The target is a DNA primase/polymerase bifunctional N-terminal domain-containing protein.

Target sequence: MNTESDEVNLDEPPPAPEVSAAAEIPDWVPSTGIQLRKAGVQFDAVRVDGDEGRAAADRLARMTGGAPGPVVEEANGNRAVYFLVPVGATSHRVWPPGVTRLASGPGRIAFIPVPALNGRTWPLTWRYRPTGRDHFVHALLLKAALHPEE

Starting minibinder: SDPIVEYVSEFLKWAEEEAAKSGDESLINVAEGIRNIFNQYKNLLEAGDYASAAVVAEYLLEQVKHLRKNL

Every structure and binding change here comes from a computer prediction, not a measurement.

The first design swaps Ala51Ile in the binder's third helix, where alanine just grazes the target's Ile109. Predicted recognition of the target is poorer, so the start remains the working design. No reliable pose emerges to explain why.

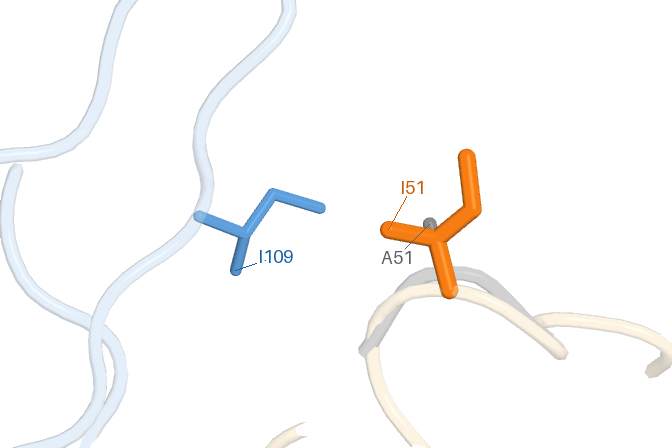
Ala51Ile beside the target's Ile109, with the old side chain in gray, the new one in orange and target residues in blue. Only one of the repeated predictions is pictured each time, with dashes for its possible hydrogen bonds; some don't hold up in repeat predictions, and the text doesn't count them.

Val56Phe and His66Gln change the same helix, where valine rests on the target's Leu36 and Phe111, and histidine on its Gly77. Relative to the working design, the pair weakens the modeled association. The binder's placement is uncertain, and this design alone cannot apportion the blame.

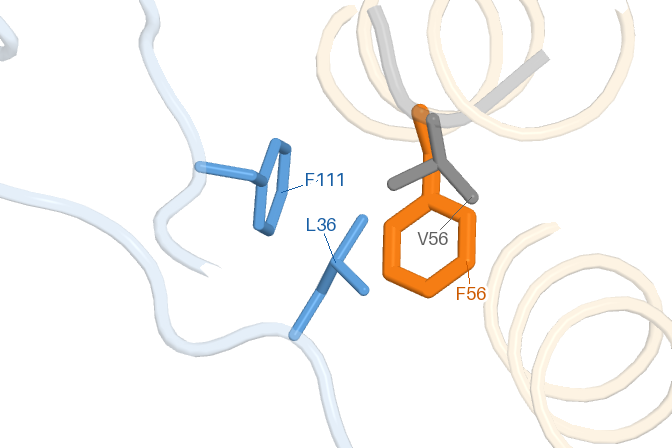
Val56Phe with the target's Leu36 and Phe111.

Next come Gln40His and Val55Ile. Gln40, in the binder's second helix, lies against the target's Gln35 and Leu36, hydrogen bonding to the former and to the latter's backbone. Val55, in the third helix, covers the target's Ile109 and Phe111. The model suggests much looser binding, with no trustworthy pose to separate the swaps.

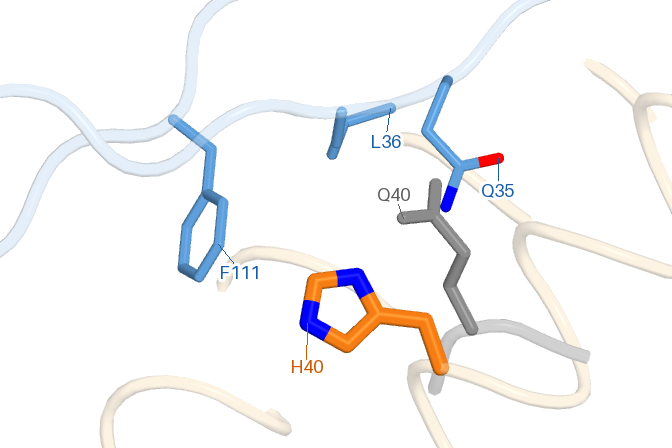
Gln40His with the target's Gln35, Leu36 and Phe111.

Val56Phe now appears alone, again replacing the valine against the target's Leu36 and Phe111. Predicted binding is far worse. The new contacts are unresolved, but an aromatic ring is probably too bulky for this hydrophobic spot.

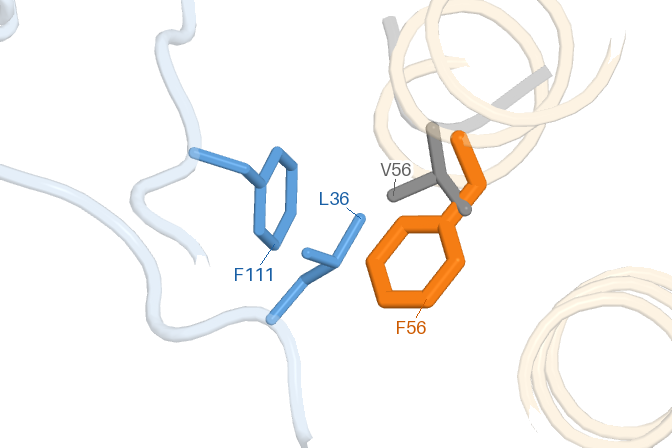
Val56Phe beside the target's Leu36 and Phe111.

Ser26Asn replaces a second-helix serine that only brushes the target's Trp122. Computed affinity stands above that of the working design, and the swap is carried forward. Asparagine settles against the tryptophan, so its extra reach likely helps. Elsewhere, the binder's Ile37 meets the target's Leu36, while the binder's Tyr59 and Gln63 lose hydrogen bonds to the target's Glu74 and Asn76, respectively.

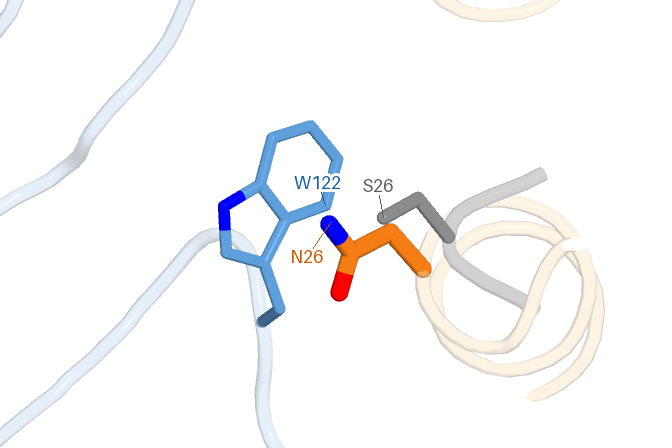
Ser26Asn with the target's Trp122.

The next design combines Asn29Ser and Asn70Arg. The binder's Asn29 leans on the target's Arg120 and hydrogen bonds to its backbone, while Asn70, at the end of the third helix, has no steady partner. The expectation is much stronger binding, and both swaps join the working design.

Serine touches the target's Arg120 and Trp122 and bonds to the Trp122 backbone, whereas the new arginine only skims that tryptophan. The binder's Ile28 also reaches the target's Arg120, and its Asn36 bonds to the target's Ile34 backbone, though its His66 leaves the target's Gly77. A smaller side chain at 29 may let the helix sit closer, but neither swap is tested alone.

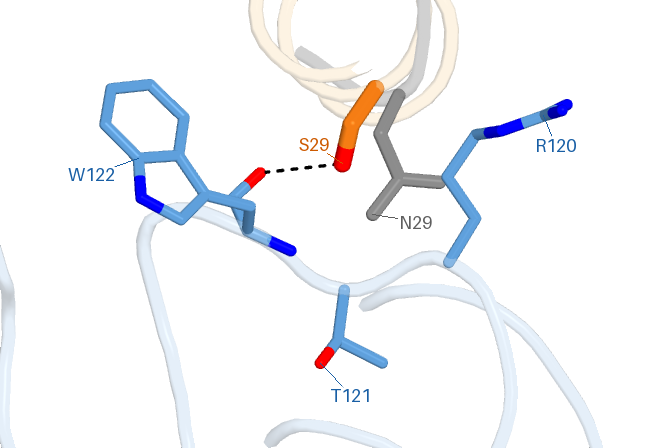
Asn29Ser with the target's Arg120, Thr121 and Trp122.

Asn36Thr and Val55Ser replace the asparagine bonded to the target's Ile34 backbone and the valine on its Ile109 and Phe111. Predicted recognition is about the same, and the working design stays. Threonine keeps only faint contact with the target's Ile34 and Gln35. Serine retains valine's neighbors and adds a hydrogen bond to the target's Ile109 backbone, so a loss and a gain may cancel.

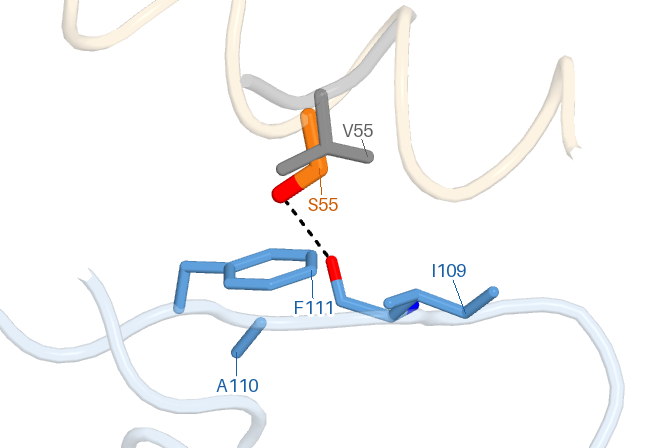
Val55Ser with the target's Ile109, Ala110 and Phe111.

Glu32Asp comes with Gln40Ile. The binder's Glu32 lies along the target's Arg120 in a salt bridge, and its Gln40 bonds to the target's Gln35 and Leu36. Together the swaps greatly weaken the modeled association. Aspartate keeps the bridge without the packing, and isoleucine touches Leu36 without the hydrogen bonds. Either loss could matter, even though the binder's His66 regains the target's Gly77.

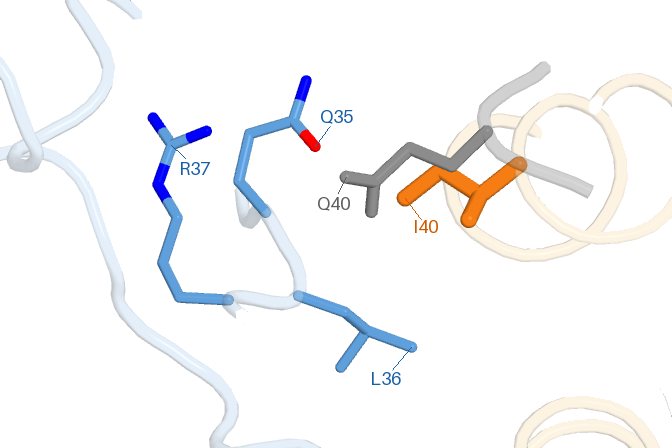
Gln40Ile with the target's Gln35, Leu36 and Arg37.

Asp49Ala changes a binder loop residue in glancing contact with the target's Lys38. The modeled complex suggests looser binding. Alanine has no steady partner, and removing a negative charge near lysine may cost some longer-range attraction.

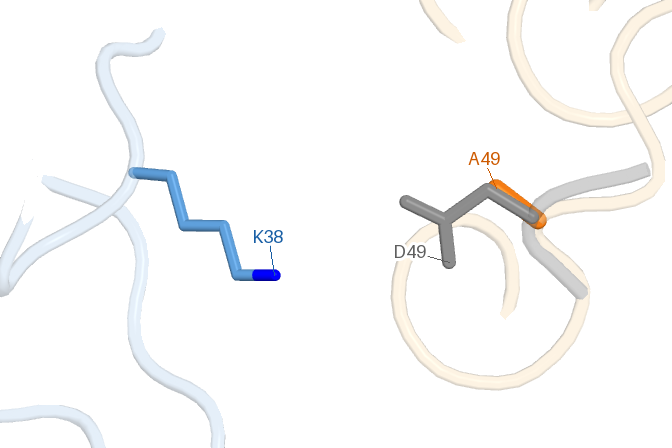
Asp49Ala with the target's Lys38.

Gln40Asn shortens the side chain bonded to the target's Gln35 and Leu36 by one carbon. Under this swap, predicted binding is far worse. Asparagine scarcely reaches either residue, suggesting that the amide needs glutamine's length to hydrogen bond with this strand.

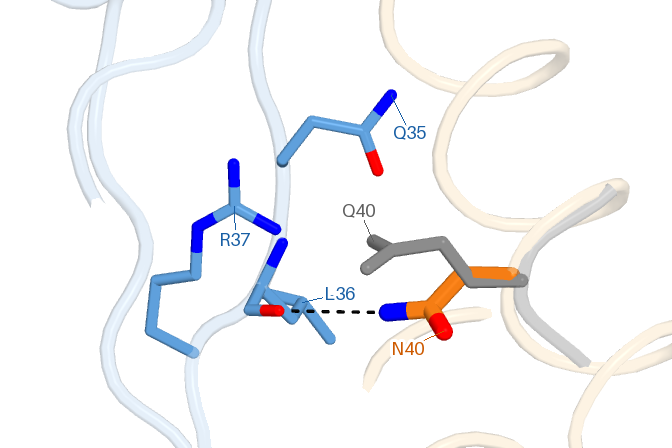
Gln40Asn with the target's Gln35, Leu36 and Arg37.

Asn36Ser and Ala51Val alter the binder's link to the target's Ile34 backbone and its light touch on the target's Ile109. Computed affinity stands about level with the working design, so neither is kept. Serine preserves the backbone bond and adds one to the target's Gln35, while valine rests on Ile109. Valine may fit where the larger isoleucine did not, but the added contacts bring no clear gain.

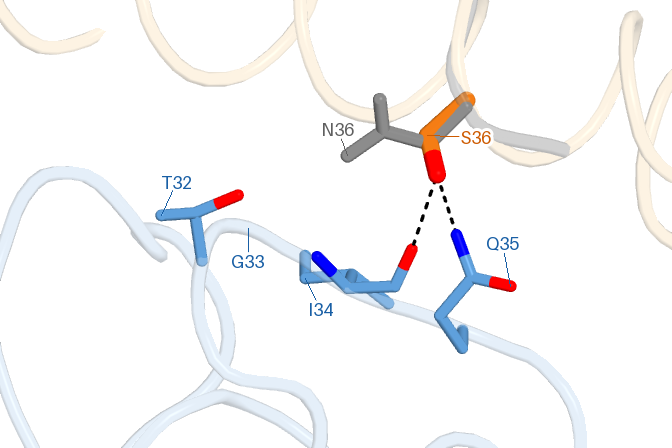
Asn36Ser with the target's Thr32, Gly33, Ile34 and Gln35.

Ser52Thr adds a methyl group to a third-helix serine that hydrogen bonds to the target's Lys38 and sits against its Phe111. Binding is expected to weaken sharply. Threonine keeps the phenylalanine contact but loses the lysine bond, perhaps because its branch turns the hydroxyl away in a tight space.

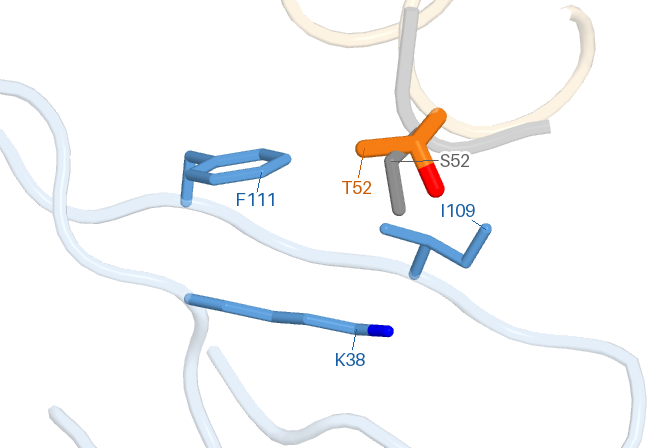
Ser52Thr with the target's Lys38, Ile109 and Phe111.

Gln40Lys puts a positive charge in place of the amide bonded to the target's Gln35 and Leu36. Predicted recognition is much poorer. Lysine merely brushes the target's Leu36 and Phe111. Unlike glutamine, its side chain cannot accept a hydrogen bond, which may explain the mismatch.

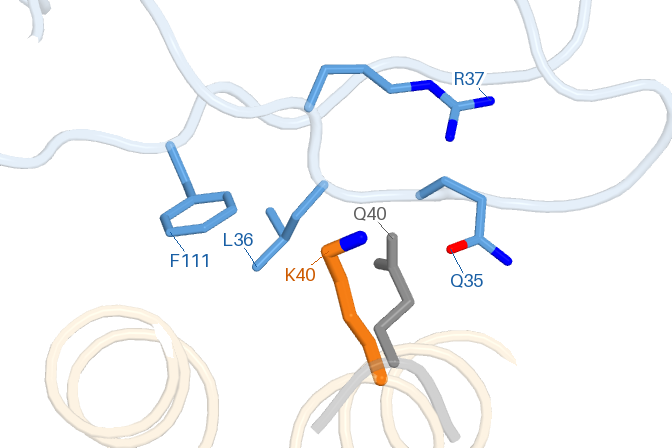
Gln40Lys with the target's Gln35, Leu36, Arg37 and Phe111.

Ser29Ile and Tyr59Trp enlarge two binder residues. Serine touches the target's Arg120 and Trp122 and bonds to the latter's backbone, while tyrosine lies on the target's Leu36 and Pro113. The pair greatly weakens the predicted association.

Isoleucine contacts the target's Arg120, Thr121 and Trp122 without that bond, and the new tryptophan keeps tyrosine's partners. The binder also loses its Ile28 contact and Asn36 backbone bond. Added bulk may displace the second helix, though either swap could be responsible.

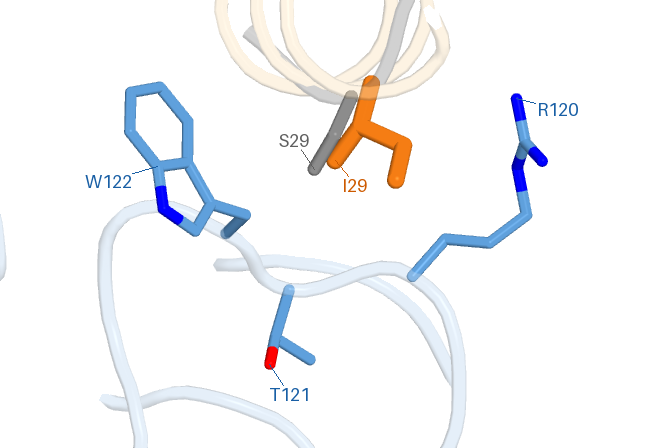
Ser29Ile with the target's Arg120, Thr121 and Trp122.

Gly33Val gives a side chain to a second-helix position with no steady target contact. The modeled complex suggests tighter binding, and the swap enters the working design. Valine nestles against the target's Ile34, Thr121 and Pro123, probably filling a gap between strand and loop. The binder's Val30 gains a backbone-to-backbone hydrogen bond with the target's Trp122 and contact with its Pro123, and the binder's Tyr59 recovers its bond to the target's Glu74.

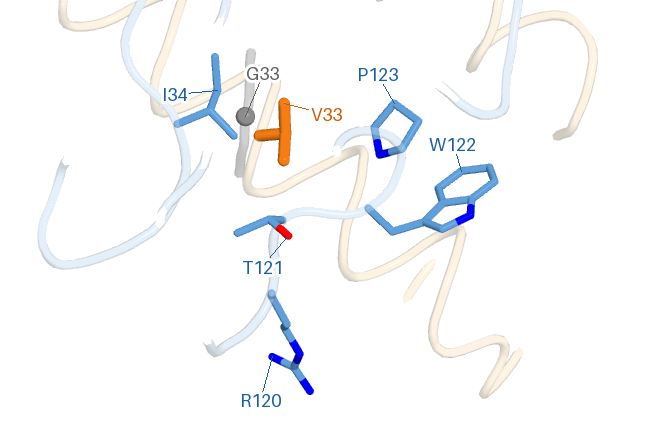
Gly33Val with the target's Ile34, Arg120, Thr121, Trp122 and Pro123.

Gln40Glu replaces a glutamine that now rests on the target's Leu36 and bonds to its backbone. Predicted binding is worse. Glutamate keeps both interactions and also touches and bonds to the target's Gln35, so the contacts don't explain the drop. Partly burying a charge is one possible cost.

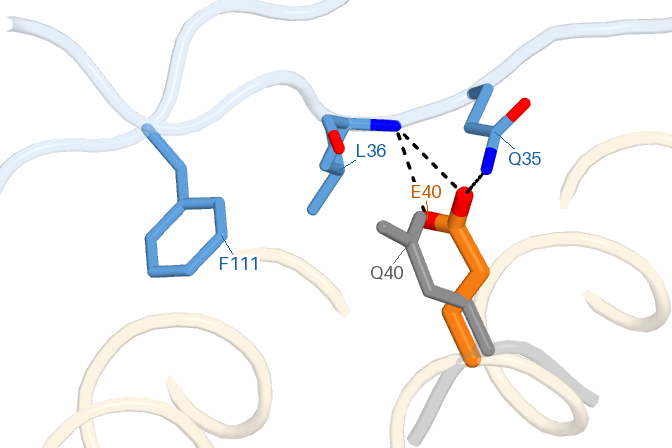
Gln40Glu with the target's Gln35, Leu36 and Phe111.

Glu25Asp shortens a second-helix side chain that forms a salt bridge with the target's Arg120. Computed affinity stands about level with the working design, which stays unchanged. Aspartate keeps the bridge, suggesting that either length can deliver the charge.

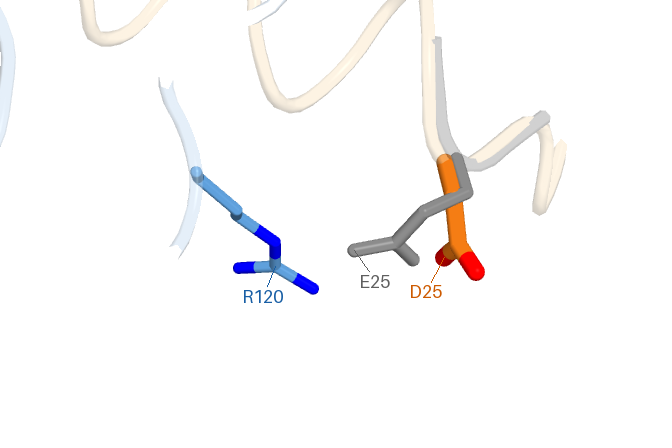
Glu25Asp with the target's Arg120.

The best design overall carries Ser26Asn, Asn29Ser, Gly33Val and Asn70Arg. Its interface is confidently modeled, and its predicted binding is far better than the start's.

Its sequence: SDPIVEYVSEFLKWAEEEAAKSGDENLISVAEVIRNIFNQYKNLLEAGDYASAAVVAEYLLEQVKHLRKRL

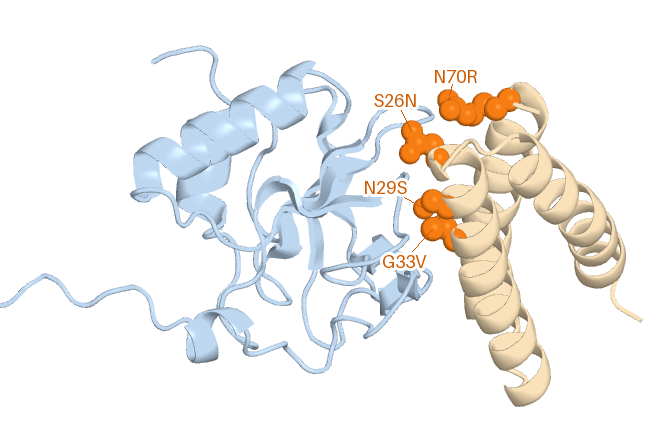
The whole final complex, with the target in pale blue, the binder in pale orange and side chains that differ from the start as orange spheres.

The predictions favor a binder whose second helix fits closely against the target's loop from Arg120 to Pro123. Acidic residues at binder positions 25 and 32 pair with the target's Arg120, asparagine at 26 and valine at 30 meet its Trp122, and valine at 33 spans the gap to its Ile34. A small, polar serine appears to suit position 29, although its gain comes together with arginine at 70. Farther along, the binder's Asn36 and Gln40 hydrogen bond to the target's strand backbone. Position 36 seems tolerant, but at 40 every replacement tried fares worse than the long, neutral amide.

On the third helix, the predictions favor compact residues at 52, 55 and 56 over the target's Leu36, Ile109 and Phe111, with the binder's Tyr59 and Gln63 hydrogen bonding to the target's Glu74. They also favor keeping the binder's Asp49 near the target's Lys38. They argue against extra bulk on this face, particularly isoleucine at 51, threonine at 52 and phenylalanine at 56, and against enlarging 29 and 59 together.